Q: The target is a DUF3194 domain-containing protein from Thermoprotei: MAEQPLRKKLSKEDLEKIVEAIFEAAEREVERVRKELSLPSIDYELNVEVMDGPFYTFNVSLNLRSRFSSGKLQAAAGKVLEQIFSRIDKIMRERGYEER

The starting nanobody is: QVQLVESGGGLVQAGGSLRLSCAASGFTDDNYYVHWYRQAPGKEREWVAAISWSDGTTHYADSVKGRFTISRDNAKNTVYLQMNSLKPEDTAVYYCNVNRRYGFAGRGSYWGQGTQVTVSS

In silico complex, binder last:
Amino acid sequence: MAEQPLRKKLSKEDLEKIVEAIFEAAEREVERVRKELSLPSIDYELNVEVMDGPFYTFNVSLNLRSRFSSGKLQAAAGKVLEQIFSRIDKIMRERGYEER
Amino acid sequence: QVQLVESGGGLVQAGGSLRLSCAASGFTDDNYYVHWYRQAPGKEREWVAAISWSDGTTHYADSVKGRFTISRDNAKNTVYLQMNSLKPEDTAVYYCNVNRRYGFAGRGSYWGQGTQVTVSS
């Protein structure tokens, strides 16, 4: 009897939901940062790259910009990314993907 | 700034061997994974192997297990891919990639420019 576990493939439906959730989390967290820093606006660029490997990885990059500069904007980008990372992990685990 | 330069590609007969190198610079710590990917003309990019920079843990795609070995030399900041028992279907441009990984998420994805491997029958 063969006991080789098959790697669960990332379905198109799961991919779309994860990417949507990433963008939704970014928008929510950037708005939270905007309020915390008392800025009129924050522009941002969010890029997501999905990579196969030992397991699926969602590579995320985030750039924040504001005309109304704040010395705390760089640290804020890190906090936004942490929330995005947490959301990705939660979705992947809820849908039965395993991290090696 | 992380930078990657691949080398070692070339033309080799089926059954032969090649060793690819990925020289890396600009690492700020050792929390990186280094990957090899390959892409043949008209096909999607395919993951080949990975190694953790911090502890040397290795991973291989099923298509290359037992034939390819990924390794690192921390003193030279270089990752190697030893490719043995090469087949015509291994023909591709091989790319080195580095990212910092946090569970299913990654941060900072850097690519080399690739090195051509051609395996003739």
């Amino acid at each position: 009897m063969a006991e080789q576990p098959l790697r669960k493939k990332l379905s198109k439906e799961d991919l779309e939901k994860i990417v949507e959730a990433i963008f939704e989390a970014a928008e929510r967290e950037v708005e939270r940062v905007r309020k915390e820093l008392s800025l009129p606006s924050i522009d941002y660029e969010l890029n997501v790259e999905v990579m196969d490997g030992p397991f699926y990885t969602f590579n995320v990059s985030l750039n924040l910009r504001s005309r109304f500069s704040s010395g705390k904007l760089q640290a804020a980008a890190g906090k936004v990314l942490e929330q995005i990372f947490s959301r990705i992990d939660k979705i992947m685990r809820e849908r039965g993907y395993e991290e090696r | 700034q992380v930078q990657l330069v691949e080398s070692g590609g070339g033309l080799v007969q089926a059954g032969g061997s090649l060793r690819l190198s990925c020289a890396a610079s600009g690492f700020t710590d050792d929390n990186y994974y280094v990957h090899w990917y390959r892409q043949a003309p008209g096909k999607e990019r395919e993951w080949v192997a990975a190694i953790s920079w911090s502890d040397g843990t290795t991973h291989y795609a099923d298509s290359v297990k037992g034939r390819f070995t990924i390794s690192r030399d921390n003193a030279k900041n270089t990752v190697y891919l030893q490719m043995n028992s090469l087949k015509p279907e291994d023909t591709a441009v091989y790319y080195c990639n580095v990212n910092r990984r946090y569970g299913f998420a990654g941060r900072g994805s850097y690519w080399g420019q690739g090195t051509q491997v051609t395996v003739s029958s």

Where do they meet?

A: All structures and binding effects here are computed, not measured. Numbering is sequential along each chain, without an antibody scheme.

The binder's CDR3 loop pairs with the target's strand backbone at Phe58 and Val60, and lies against the helix bearing Phe85 and Asp89. Its framework and CDR2 meet the target's loop around Pro54.

Q: Should binder arginine 107 to glycine go into affinity maturation?

A: No; it is predicted to undermine binding severely. Arg107 rests against target Leu81 and Phe85, and the variant has no reliable pose. Removing the side chain probably uncovers this hydrophobic patch.

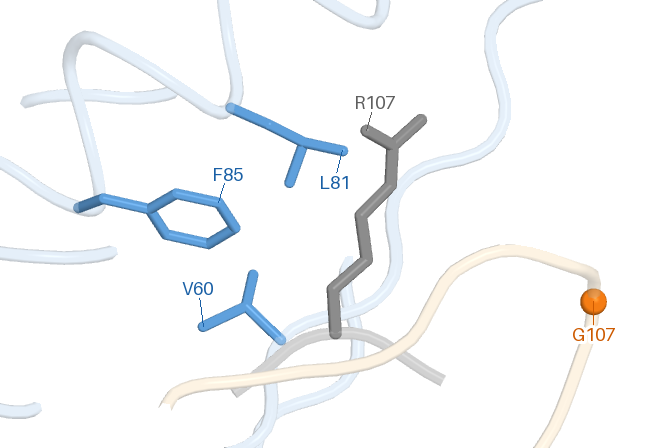
Arginine 107 to glycine, overlaid on the earlier pose, with the old residue gray, the new orange, and target Val60, Leu81 and Phe85 blue. The close-ups each come from a single predicted structure, whose polar contacts are dashed; some don't hold up in repeat predictions, and the text doesn't count them.

Q: Is the phenylalanine 104 to tyrosine variant stronger than the current lead?

A: No, it is predicted to be far weaker. Phe104 nestles among target residues including Asp89, Met92, Arg93 and Tyr97. The variant finds no convincing placement, perhaps because this pocket cannot accommodate a hydroxyl.

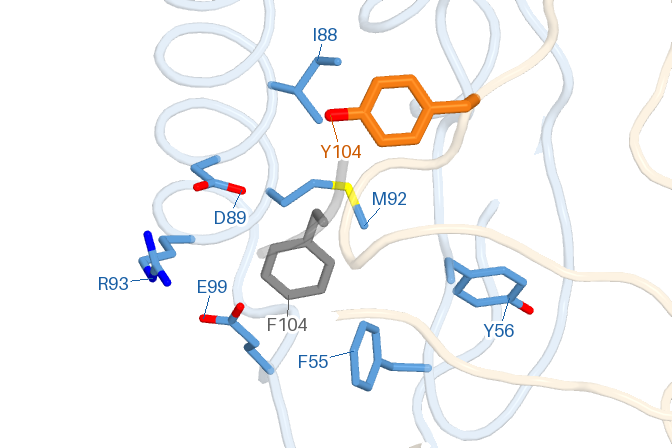
Phenylalanine 104 to tyrosine, overlaid on the earlier pose near target Asp89, Met92 and Arg93.

Q: How does alanine 50 to leucine change predicted affinity?

A: It falls. Ala50 in CDR2 touches target Pro54, while leucine leaves the pose uncertain. The larger side chain may crowd that loop.

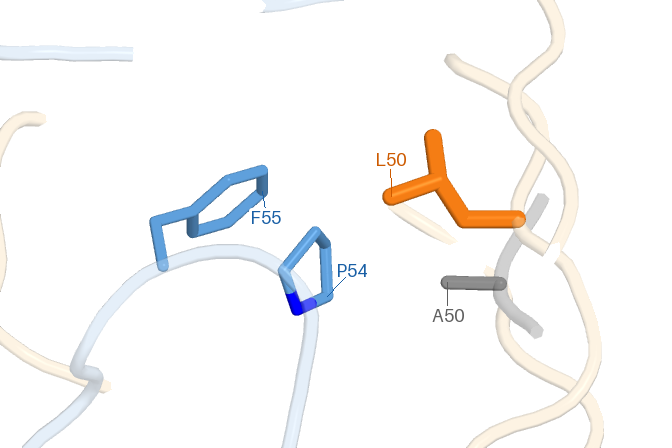
Alanine 50 to leucine beside target Pro54 and Phe55.

Q: Should histidine 59 to leucine plus arginine 101 to methionine go forward?

A: No; modelled binding suffers badly. His59 in CDR2 contacts target Pro54, and Arg101 in CDR3 contacts target Phe55. No dependable pose emerges, and neither mutation can be blamed alone.

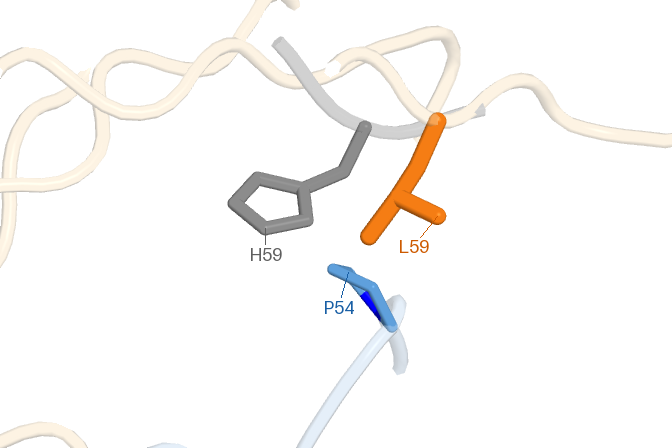
Histidine 59 to leucine beside target Pro54.

Q: Does arginine 107 to aspartate make a stronger binder?

A: No, a much weaker one is predicted, with no clear pose. Aspartate's short, charged side chain probably suits target Leu81 and Phe85 less than arginine's long hydrocarbon stem does.

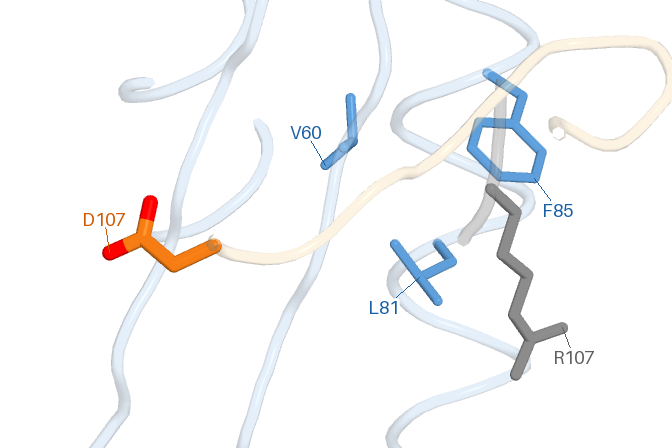
Arginine 107 to aspartate, overlaid on the earlier pose near target Leu81 and Phe85.

Q: What does glycine 106 to arginine do to predicted affinity?

A: It holds steady, so the current lead stays. Gly106 makes backbone hydrogen bonds with target Phe58 and Val60. Arginine keeps only the first, but touches target Phe55 and Thr57. The pose shifts, and binder Arg45 gains a salt bridge to target Glu49 while other contacts lapse. Gains and losses may cancel.

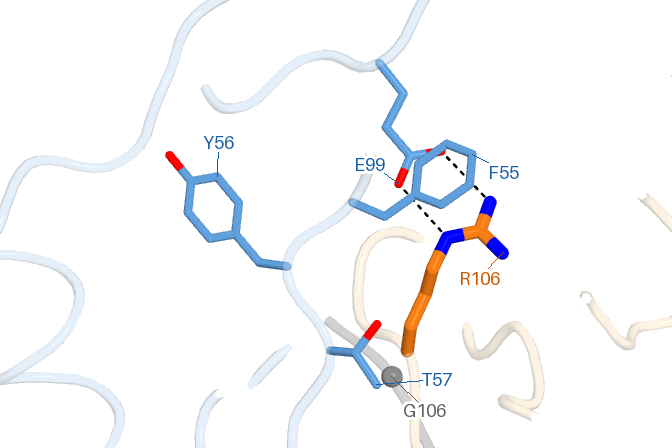
Glycine 106 to arginine near target Phe55 and Thr57, with the old binder overlaid on the new pose.

Q: Does serine 109 to lysine belong in the maturation round?

A: No; it is expected to weaken binding. Ser109 in CDR3 hydrogen-bonds to target Glu49 and touches Asn59 nearby. Although lysine could complement the glutamate's charge, the variant cannot be placed reliably, so its length may be unsuitable.

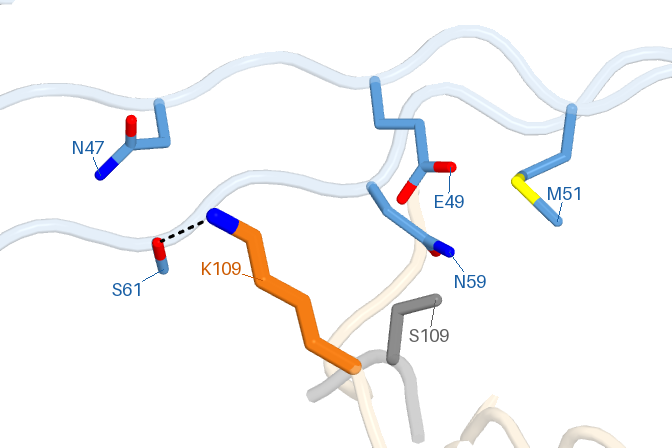
Serine 109 to lysine near target Glu49, Met51 and Asn59.

Q: Is the phenylalanine 104 to valine variant stronger?

A: No, modelled binding is far weaker and the pose unresolved. Valine is probably too short to fill the ring's place beside target Met92 and Tyr97.

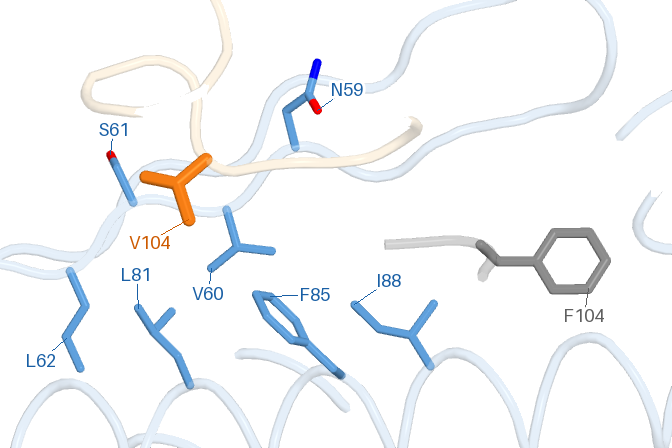
Phenylalanine 104 to valine, overlaid on the earlier pose, with target Val60, Phe85 and Ile88.

Q: Describe the effect of glycine 103 to arginine.

A: Predicted affinity falls sharply. Gly103 in CDR3 only grazes target Phe55, Asp89 and Glu99, and the variant lacks a trustworthy pose. Contacts explain little, though the loop may need glycine's smallness or flexibility.

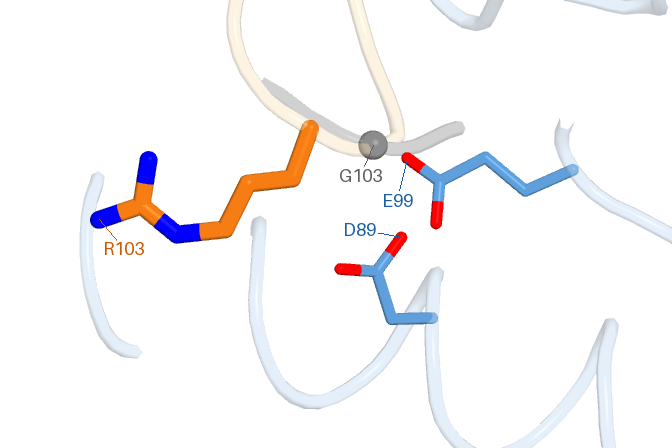
Glycine 103 to arginine, overlaid on the earlier pose near target Asp89 and Glu99.

Q: Should tyrosine 102 to leucine go forward?

A: It is optional; predicted binding is about the same, and the current lead keeps tyrosine. Leucine gives up this CDR3 position's contact with target Phe85. The pose shifts, losing two backbone bonds to the strand, while binder His35 and Asn99 reach target Phe55, possibly compensating.

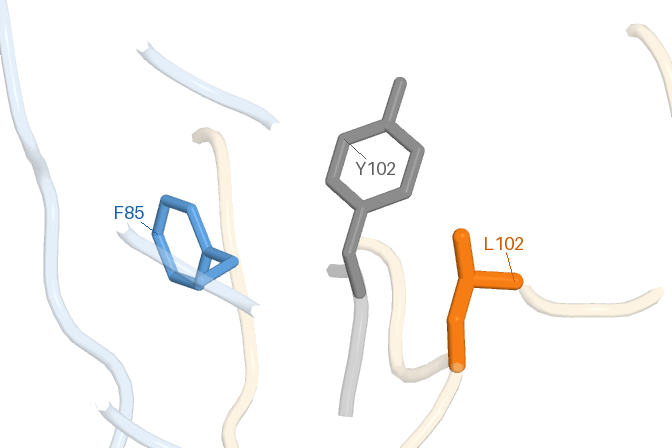
Tyrosine 102 to leucine near target Phe85.

Q: Is the glycine 106 to serine variant stronger than the current lead?

A: Yes, it is predicted to be stronger and becomes the current lead. Serine keeps both backbone bonds to target Phe58 and Val60 and adds a hydrogen bond to Asn59 between them. Binder Gly108 also bonds to that asparagine, while binder Asn99 lets go. A small hydroxyl seems to fit without disturbing the strand pairing.

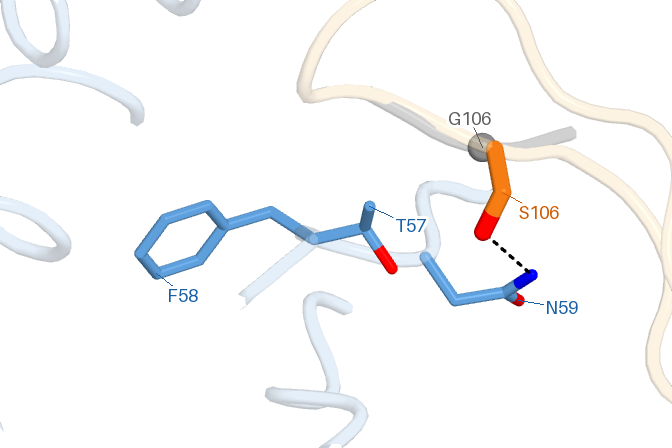
Glycine 106 to serine beside target Thr57, Phe58 and Asn59.

Q: How does predicted affinity respond to arginine 107 to threonine?

A: It rises, and the mutation joins Ser106 in the current lead. Threonine loses contact with target Leu81, keeps Phe85, and hydrogen-bonds to the target's Val60 backbone, although binder Gly108 loses its bond. A methyl and a hydroxyl may suit this boundary between hydrophobic helix and exposed backbone.

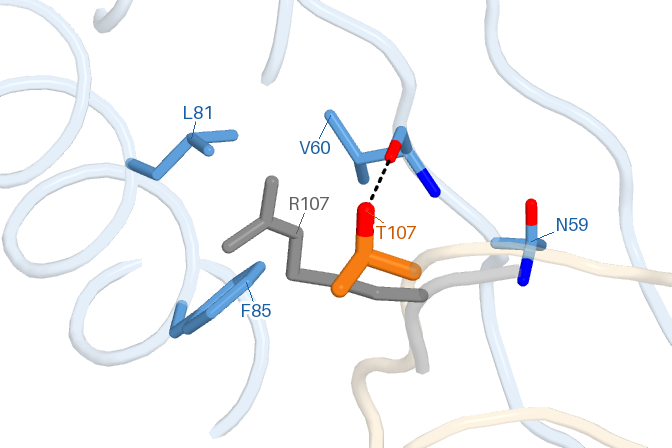
Arginine 107 to threonine near target Val60, Leu81 and Phe85.

Q: Should tyrosine 102 to arginine plus serine 109 to asparagine enter maturation?

A: Yes; the pair boosts predicted binding, and both are kept. Arg102 retains contact with target Phe85 and adds a salt bridge to Glu82 on that helix. Ser109 only skims the target in the preceding lead, whereas Asn109 hydrogen-bonds to target Glu49 and rests against Asn59. Binder Gly108 regains its bond, and Thr107 loses its own. Either mutation, or both, could account for the gain.

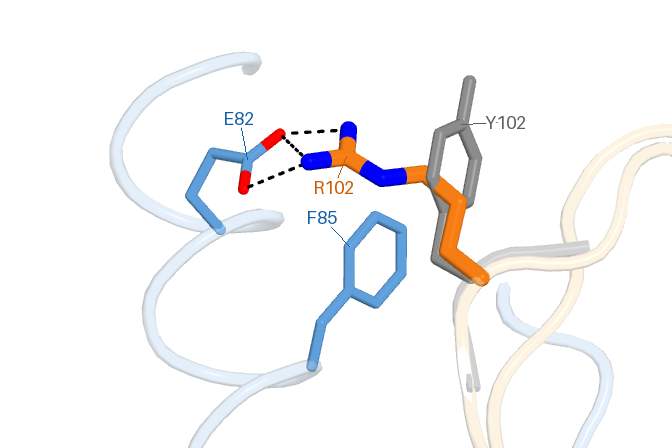
Tyrosine 102 to arginine beside target Glu82 and Phe85.

Q: Does tyrosine 33 to arginine with arginine 102 to serine bind more strongly?

A: No, predicted binding is weaker. Tyr33 in CDR1 has no lasting contact, whereas Arg33 reaches target Phe55 and the target's Arg100 backbone. Ser102 still touches target Phe85 but loses the salt bridge. That loss may matter, but packing around the target's loop also rearranges, and the mutations' effects cannot be separated.

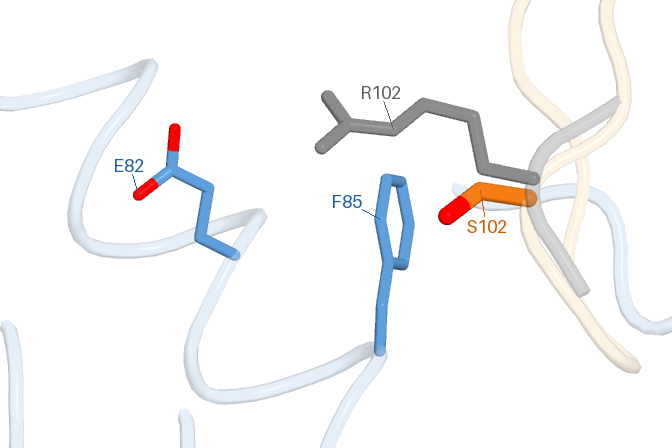
Arginine 102 to serine beside target Glu82 and Phe85.

Q: What happens to predicted affinity with threonine 107 to isoleucine?

A: It falls, so threonine stays. Both touch target Phe85, leaving the difference unexplained by contacts. Extra bulk or the missing hydroxyl may be unfavorable beside the strand.

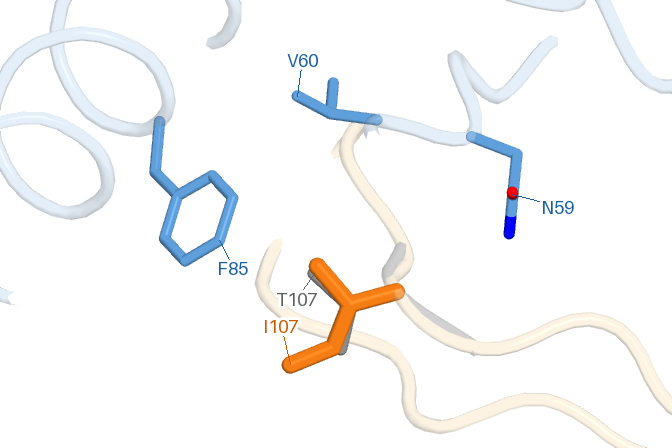
Threonine 107 to isoleucine near target Asn59, Val60 and Phe85.

Q: Is alanine 105 to serine worth taking forward?

A: No; it undermines modelled binding. Both residues contact target Phe85, but with serine, binder Ser106 loses its backbone bond to target Val60, and Gly108 its bond to target Asn59. Added polarity against the aromatic ring may unsettle CDR3.

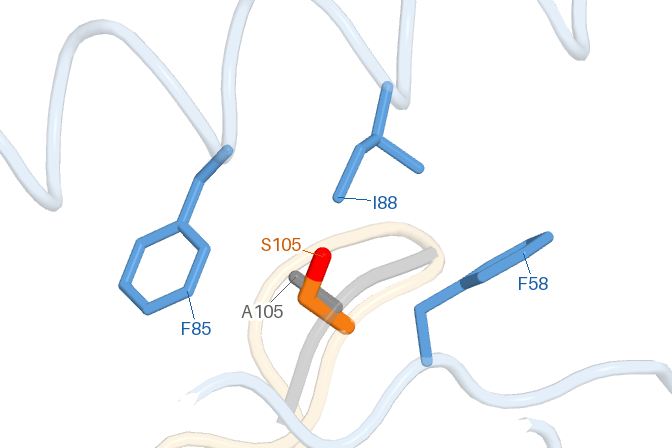
Alanine 105 to serine near target Phe58, Phe85 and Ile88.

Q: Is the phenylalanine 104 to methionine variant stronger?

A: No, it is computed to be far weaker. Methionine keeps the backbone bonds to target Phe58 and Asp89 and still touches Met92 and Glu99, but loses packing against target Phe55, Asp89, Tyr97 and Glu98. A flexible chain apparently cannot replace the broad ring.

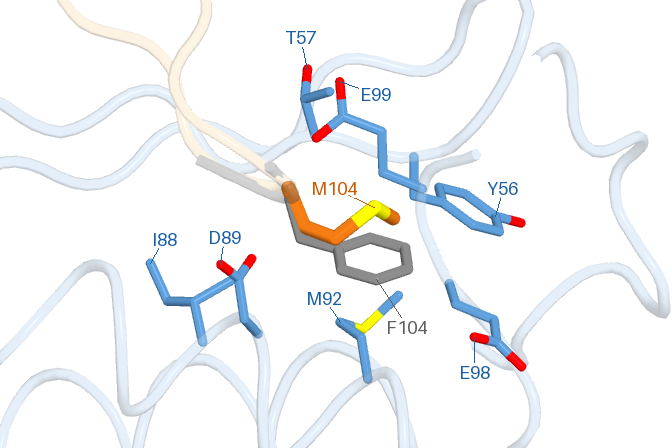
Phenylalanine 104 to methionine among target Asp89, Met92, Glu98 and Glu99.

Q: Which design is best overall?

A: The one combining tyrosine 102 to arginine, glycine 106 to serine, arginine 107 to threonine and serine 109 to asparagine. It has a confidently modelled interface and is predicted to bind far better than the start.

Its sequence is: QVQLVESGGGLVQAGGSLRLSCAASGFTDDNYYVHWYRQAPGKEREWVAAISWSDGTTHYADSVKGRFTISRDNAKNTVYLQMNSLKPEDTAVYYCNVNRRRGFASTGNYWGQGTQVTVSS

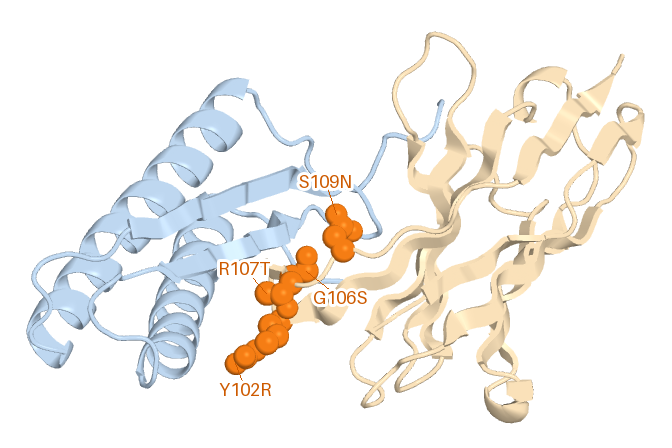
The final complex, with the target pale blue, the binder pale orange and the mutated side chains as orange spheres.

Q: What does this target want from a binder?

A: The predictions favor a CDR3 that pairs with the target's Phe58 and Val60 backbone while covering Phe85 on the helix. On the binder, that means phenylalanine filling the pocket at 104, glycine at 103, alanine at 105, and small hydroxyl-bearing residues next: serine at 106 and threonine at 107. Arg102 and Asn109 are favored as a pair, facing target Glu82 and Glu49. Binder Trp47, Ala50 and His59 cradle target Pro54, while binder Arg101 covers target Phe55.

The predictions most strongly disfavor tyrosine, valine or methionine at binder position 104, arginine at 103, glycine or aspartate at 107, and leucine at 59 combined with methionine at 101. They also discourage leucine at 50, serine at 105, isoleucine at 107, lysine at 109, and arginine at 33 combined with serine at 102.